The target is a GNAT family acetyltransferase from Lachnospiraceae.

Target sequence: MIQRDDILSMEFLKKTEFTGSHQGMRYRLESVSREEGKVLLATVWPEPFNFVTTPEEKKQREEFTFDEDGVTDAVAWMNDRLFEDREQWQDSRRNWDQCLHLEV

Starting binder sequence: QSREELLKKYIRIIRKVFRKMGAPPKILAMAIKLAKKNPKFFDMVGAVVEEIIQRGLSQMPKNPDIREQLGRLEAIAARALQ

Modelled complex:
Amino acid sequence: MIQRDDILSMEFLKKTEFTGSHQGMRYRLESVSREEGKVLLATVWPEPFNFVTTPEEKKQREEFTFDEDGVTDAVAWMNDRLFEDREQWQDSRRNWDQCLHLEV
Amino acid sequence: QSREELLKKYIRIIRKVFRKMGAPPKILAMAIKLAKKNPKFFDMVGAVVEEIIQRGLSQMPKNPDIREQLGRLEAIAARALQ
């Protein structure tokens, strides 16, 4: 489902975070400095809002090595989240209007 | 970036992509109006636009998730127009 080629290079990830979407799930990949060096932090959350706007209780996170092996592992983890919580992602795709409370 | 600067950026990108998708002008105008008046719609537009910017406008036709989300934004604007 999510492929490594959907994600930009390690050179990009060294400079800034990367955000993507797949079938109702949003994901963010970023470098984070730890005492022993950089790690790759993956975060997933449901549509329709971005990272900043989405409440923390809706976010799931996992850390990986900051290299191509770590990106491969992060992609596998994100696909596991996509599959195992599929009802949540499908519900979020259907509920865009409910999030707006439109009175236009 | 200030909210007003983000709004200008989001409107510029949404205008380009909706025209590329063939969205009717009245629906595009309503989408812009909603982004200015409704903070939740503004945030939803921002989420999609941020992904488009990372990849470049030329990659938008090849990404089915971005196209579906743009379609949802268009549908919301169409409903608000009624």

All structures and binding effects here are computed estimates that still await testing by experiment.

## Step 1: Positions 50, 51 and 69

Q: What does E50→N + E51→H + Q69→W do to the starting binder?

A: Predicted affinity falls sharply, and no reliable binding pose emerges. Originally, binder E51 hydrogen-bonds to target S21 and forms a salt bridge with target R26, while binder Q69 hydrogen-bonds to both. Bulky rings may disrupt this polar cluster, though no single mutation can be blamed. The start remains the working design, which changes only when a variant scores above it.

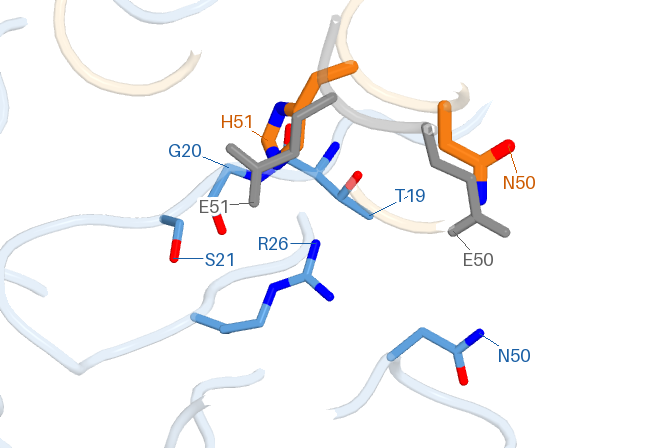
Binder E51→H + E50→N near target T19, G20, S21, R26 and N50, with old side chains gray, new ones orange and target residues blue. These views use one predicted model apiece and draw its polar contacts as dashes; the discussion ignores those that don't recur across predictions.

## Step 2: Position 34

Q: How does L34→Y, in the binder's second helix, fare?

A: Computed binding goes down. The leucine has no lasting target contact, and the tyrosine only grazes target L100 and L102. Elsewhere, binder E50 gains a hydrogen bond to target N50, but binder D65 loses one to target H22. The larger ring may disturb the fit without burying much surface.

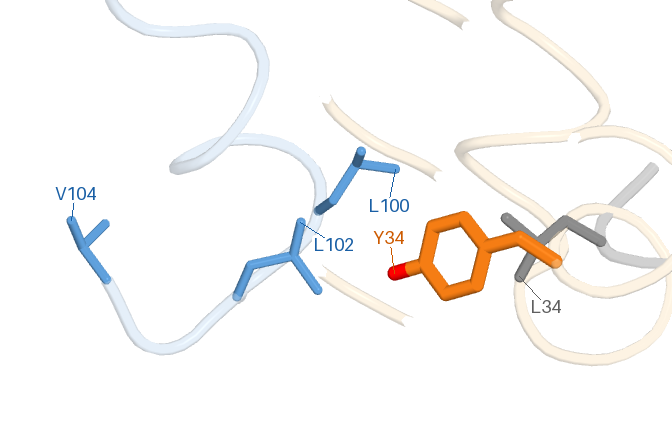
Binder L34→Y beside target L100, L102 and V104.

## Step 3: Position 50

Q: What happens when E50→D shortens an acid in the binder's third helix?

A: Predicted affinity is essentially unchanged. Both acids merely brush target N50, so their length seems to matter little. The working design keeps E50.

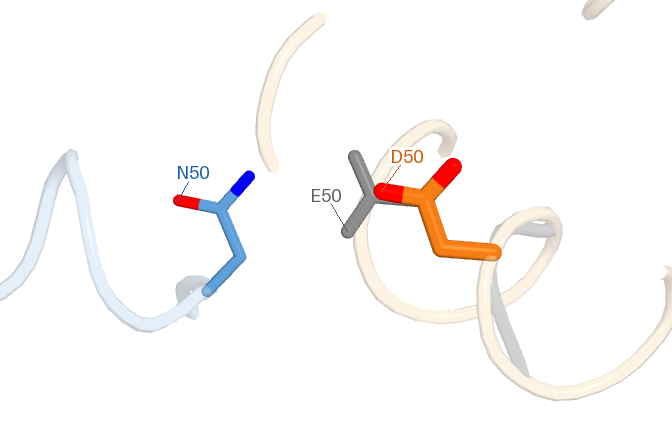
Binder E50→D beside target N50.

## Step 4: Positions 47, 51 and 55

Q: What comes of A47→T + E51→Y + R55→L, all in the third helix?

A: The combination is strongly disfavored by the calculation. Binder T47 adds packing against target R26 and a hydrogen bond to the target N50 backbone. However, binder Y51 lacks glutamate's bonds to target S21 and R26, and binder L55 gives up arginine's light contacts around target F18. The polar losses may outweigh the gains.

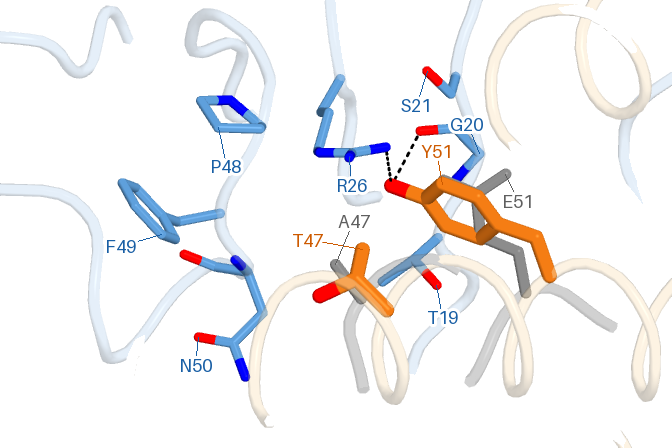
Binder E51→Y + A47→T near target T19, G20, S21, R26, F49 and N50.

## Step 5: Position 51

Q: How does the binder respond to E51→Q, which swaps an acid for its amide?

A: Predicted affinity rises. Binder Q51 gives up the salt bridge with target R26, but still packs against target G20 and hydrogen-bonds to the target S21 backbone. Meanwhile, binder D43 gains packing and hydrogen bonds with target N50. A neutral amide is easier to bury than a charge and may let the helix settle differently. Q51 enters the working design.

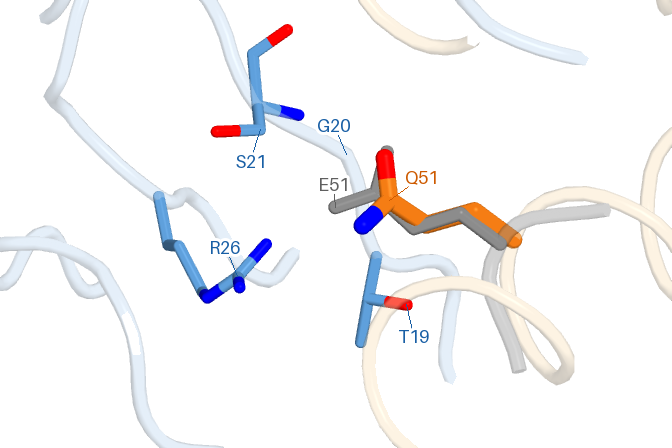
Binder E51→Q against target T19, G20, S21 and R26.

## Step 6: Positions 21, 44 and 75

Q: What is the effect of M21→R + M44→I + A75→G, spread over three binder helices?

A: Computed binding drops steeply, with no dependable pose. Binder M44 had been packed against target P48, F49, W96 and L100, while binder M21 and A75 had no stable target contacts. A new charge or a helix-weakening glycine could unsettle the binder's fold, but this step cannot separate the causes.

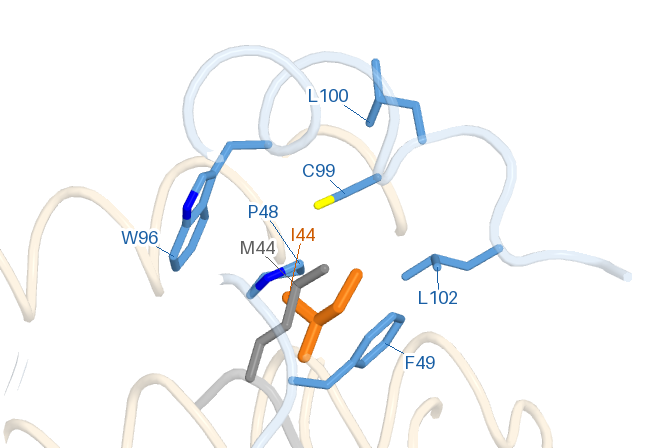
Binder M44→I among target P48, F49, W96 and L100.

## Step 7: Positions 1, 44 and 59

Q: What is the effect of Q1→P + M44→I + Q59→K?

A: This variant scores above the working design and replaces it, carrying all three mutations forward alongside Q51. Binder I44 keeps target P48, F49 and W96 but lets go of L100; its compact, branched side chain plausibly suits this hydrophobic patch. Binder Q51 shifts its hydrogen bond from the backbone to the side chain of target S21.

Binder positions 1 and 59 make no lasting target contact, yet the credit cannot be divided. Since I44 is tolerated here, suspicion for step 6 moves to M21→R or A75→G.

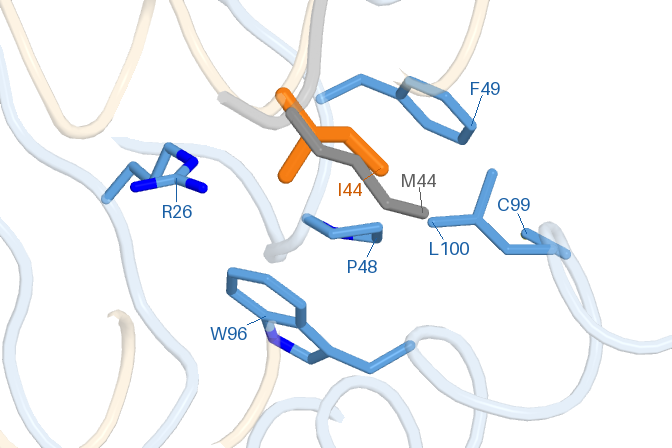
Binder M44→I among target R26, P48, F49, W96 and L100.

## Step 8: Position 40

Q: How does K40→H, in the third helix, compare?

A: Predicted affinity falls a long way. Binder K40 lies against target F49, whereas histidine only skims target F49 and C99. The pose moves, and binder D43 loses hydrogen bonds to target T53 and the N50 backbone. Lysine's flexible hydrocarbon stem may fit the aromatic ring better.

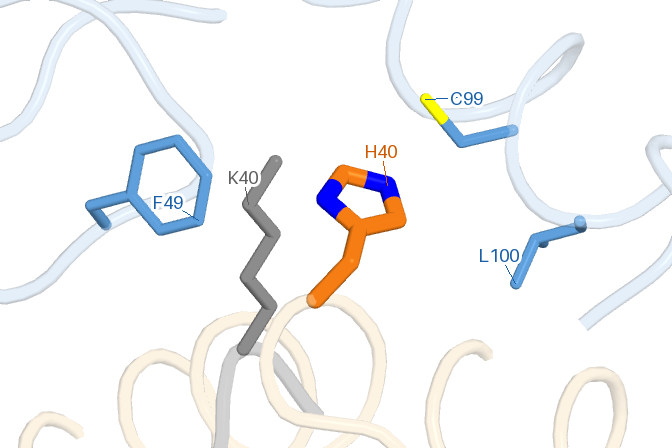
Binder K40→H beside target F49, C99 and L100.

## Step 9: Positions 40, 51 and 65

Q: Where does K40→L + Q51→E + D65→S leave the binder?

A: It scores far below the working design. Binder L40 still packs against target F49 and adds C99, but binder E51 lacks the hydrogen bond to target S21. Binder S65 trades target H22 for a bond to target E47, and binder D43 loses contacts with target N50. Added hydrophobic contact apparently cannot offset these losses.

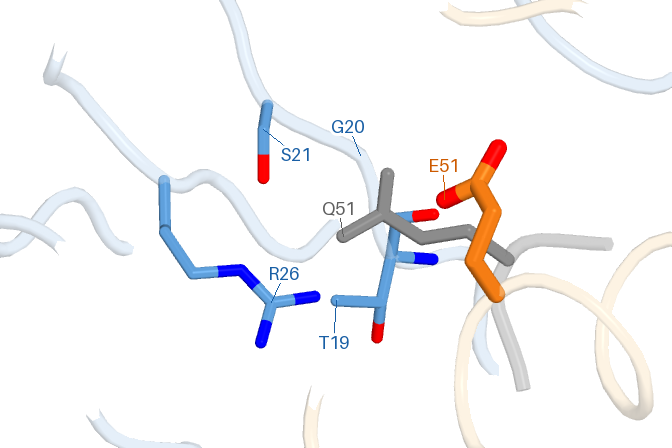
Binder Q51→E against target T19, G20, S21 and R26.

## Step 10: Position 55

Q: What follows from R55→S, in the third helix?

A: Computed binding goes down markedly. In the working design, binder R55 packs against target F18 and hydrogen-bonds to the target T19 backbone. Serine is probably too short for either job and makes no lasting contact. Binder Q54 also loses target F12, and binder D43 loses contacts with target N50.

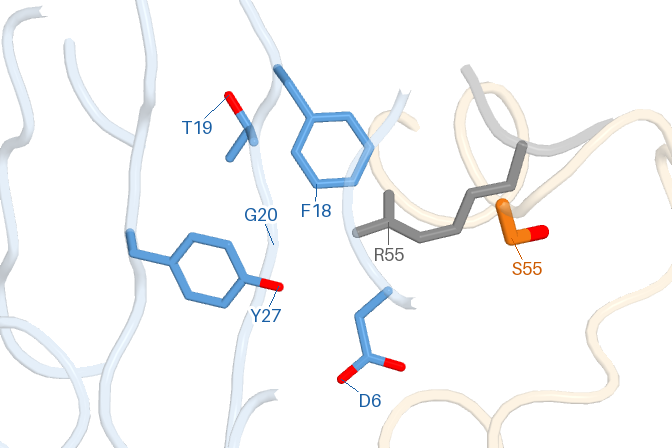
Binder R55→S near target D6, F18, T19, G20 and Y27.

## Step 11: Position 51

Q: What happens when Q51→R gives this binder position a positive charge?

A: The calculation strongly disfavors it and finds no convincing pose. Glutamine fits against target G20 and bonds to target S21. The longer arginine may crowd this site and be repelled by target R26.

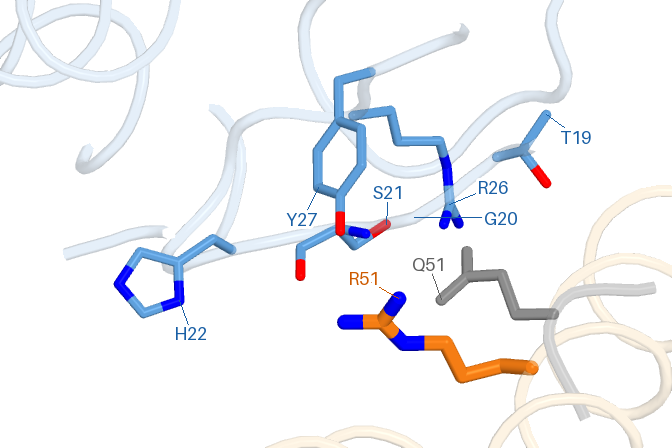
Binder Q51→R, overlaid on the working design's pose, near target G20, S21, H22 and R26.

## Step 12: Position 38

Q: How does N38→K, in a binder loop, turn out?

A: Predicted affinity falls substantially. Asparagine grazes target E103, and lysine grazes target L102 and V104 instead. Binder R79 even gains a salt bridge with target D97, so the contacts do not explain the drop.

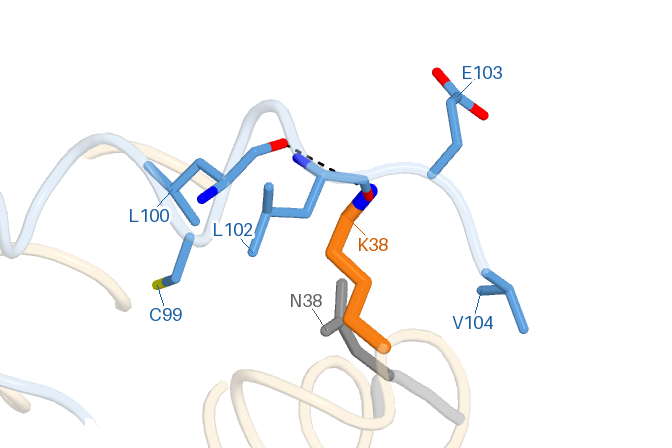
Binder N38→K near target L102, E103 and V104.

## Step 13: Positions 44, 51 and 59

Q: What does I44→M + Q51→E + K59→Q do by restoring three starting residues?

A: The result scores well below the working design. Binder M44 reaches target C99 and L100, and binder E51 recovers its salt bridge with target R26. Yet binder D43 loses hydrogen bonds to target T53 and the N50 backbone, which may matter more. Binder P1 is still present, so it alone does not appear to account for the earlier gain.

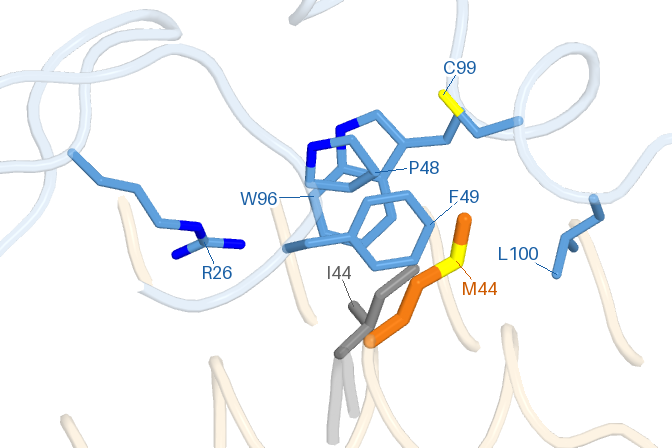
Binder I44→M among target P48, F49, W96, C99 and L100.

## Step 14: Positions 43, 55 and 79

Q: How is D43→N + R55→W + R79→H received?

A: Computed binding plunges, and no trustworthy pose remains. The mutations alter two apparent anchors at once: binder D43 at target N50 and T53, and binder R55 at target F18 and T19. Binder R79 had only brushed target H101. Their separate effects cannot be read from this step.

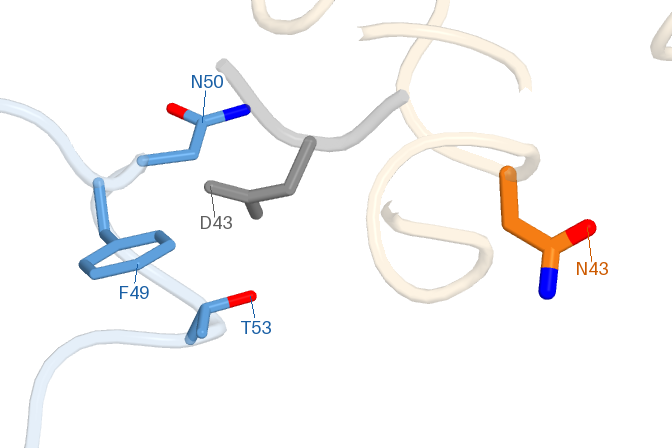
Binder D43→N, overlaid on the working design's pose, beside target F49, N50 and T53.

## Step 15: Position 38

Q: What does the loop mutation N38→G bring?

A: It is heavily disfavored by the calculation, which yields no reliable pose. The faint contact of binder N38 with target E103 hardly explains this. Since lysine also fares poorly, asparagine may help shape the binder's own loop.

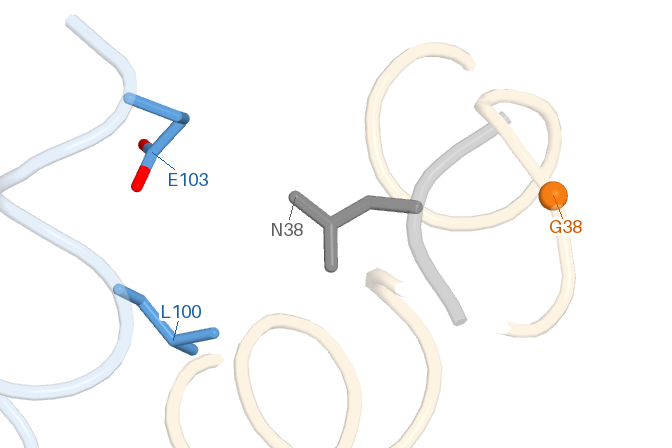
Binder N38→G, overlaid on the working design's pose, near target L100 and E103.

## Step 16: Position 65

Q: What is the result of D65→A, in the binder's fifth helix?

A: Predicted affinity falls. Aspartate packs against target S21 and H22 and hydrogen-bonds to the histidine. Alanine has no polar side chain to make that bond and only brushes target S21, which probably explains the decline.

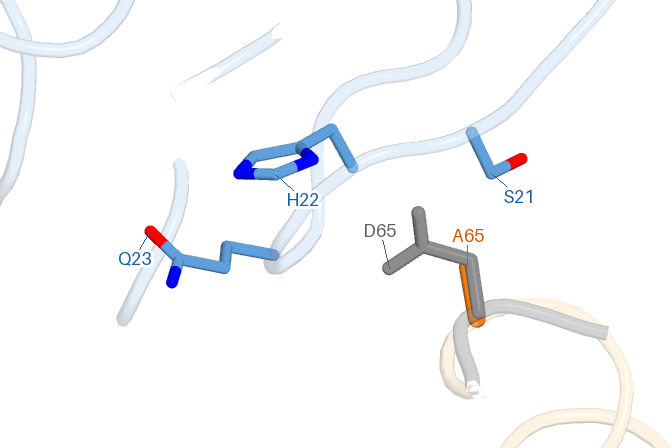
Binder D65→A beside target S21, H22 and Q23.

## Step 17: Position 65

Q: And what about D65→S, which puts a hydroxyl there?

A: Computed binding goes down sharply, further than with alanine. Binder S65 bonds to the target S21 backbone but loses target H22, while binder D43 loses contacts with target N50 and T53. The substitute bond may favor a poorer alignment. This mutation alone could explain much of step 9.

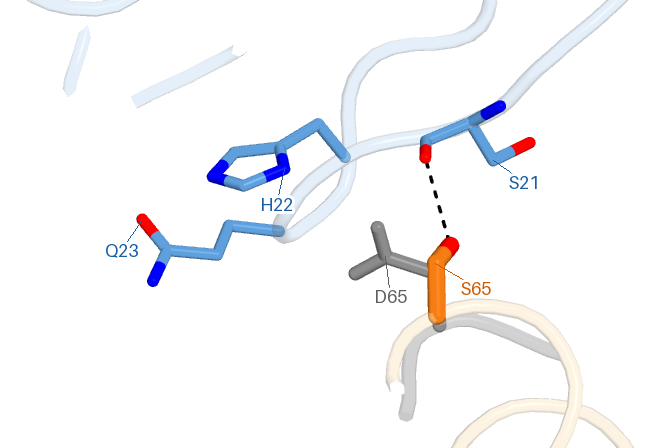
Binder D65→S beside target S21, H22 and Q23.

## Step 18: Positions 44, 55 and 72

Q: How does I44→M + R55→M + R72→Y perform?

A: It scores far below the working design. Binder M44 adds target C99, and binder Y72 keeps target W96 while removing a positive charge near target R93. But binder M55 makes no lasting contact, and binder Q54 loses hydrogen bonds to target E17 and T19. Losing arginine at 55 is a plausible cause, as in step 10, though it is not isolated here.

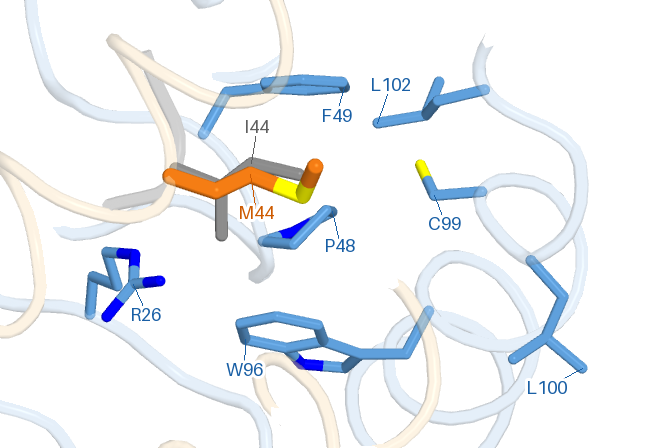
Binder I44→M among target P48, F49, W96 and C99.

## Step 19: Position 43

Q: What does D43→N do by itself?

A: Predicted affinity falls steeply, with no credible pose. Binder D43 packs against target F49, N50 and T53 and hydrogen-bonds to the N50 backbone and to T53. Asparagine has nearly the same shape, but lacks the charge and replaces an accepting oxygen with a donor group. The site therefore seems to need the carboxylate, and this mutation could suffice to explain step 14.

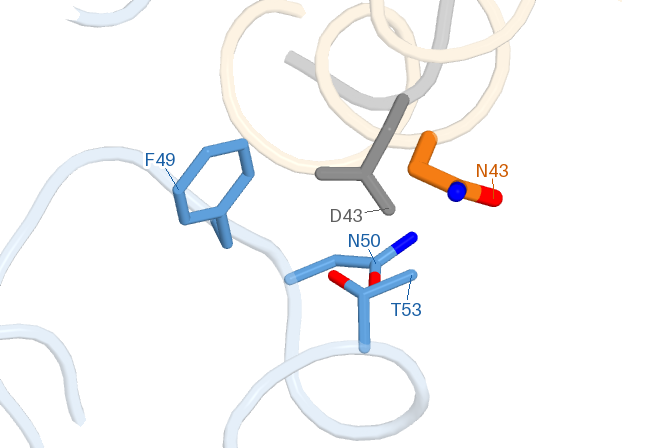
Binder D43→N, overlaid on the working design's pose, beside target F49, N50 and T53.

## What the predictions favor

The best design overall comes from step 7 and carries Q1→P + M44→I + E51→Q + Q59→K. It scores far above the start, with a confidently modelled interface.

Final binder sequence: PSREELLKKYIRIIRKVFRKMGAPPKILAMAIKLAKKNPKFFDIVGAVVEQIIQRGLSKMPKNPDIREQLGRLEAIAARALQ

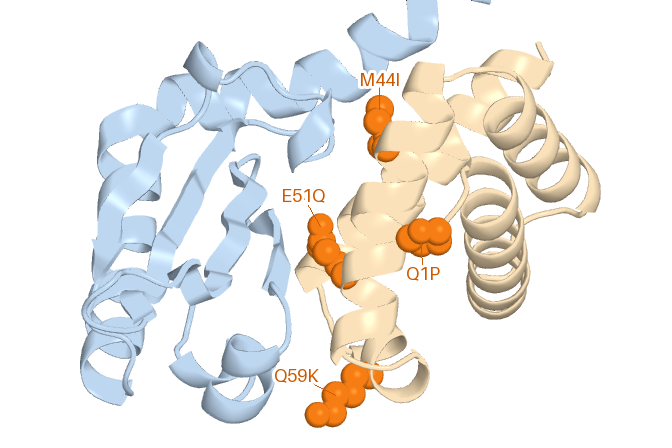
The whole final complex, with the target pale blue, the binder pale orange and side chains that differ from the start as orange spheres.

The binder's third and fifth helices carry the interface. Around target P48, F49, W96 and L100, the predictions favor hydrocarbon packing, supplied by binder I44, L73, I76 and the stem of K40. Beside this patch, they favor aspartate at binder 43 for target N50 and T53.

Along the target strand from F18 to H22, they favor polar side chains of the right length: neutral glutamine at binder 51, long arginine at 55 and aspartate at 65. Binder Q54 bonds to target E17 and T19, Q69 to target R26, and E68 pairs with target R93, though none of these three is tested alone.

The calculations argue against charge or bulk at binder 51, shortening 55 or 65, neutralizing 43, histidine at 40, tyrosine at 34 and replacing the loop asparagine at 38. Extra salt bridges or hydrophobic contacts do not appear to compensate for disturbing the hydrogen bonds of binder D43, Q54, R55 and D65.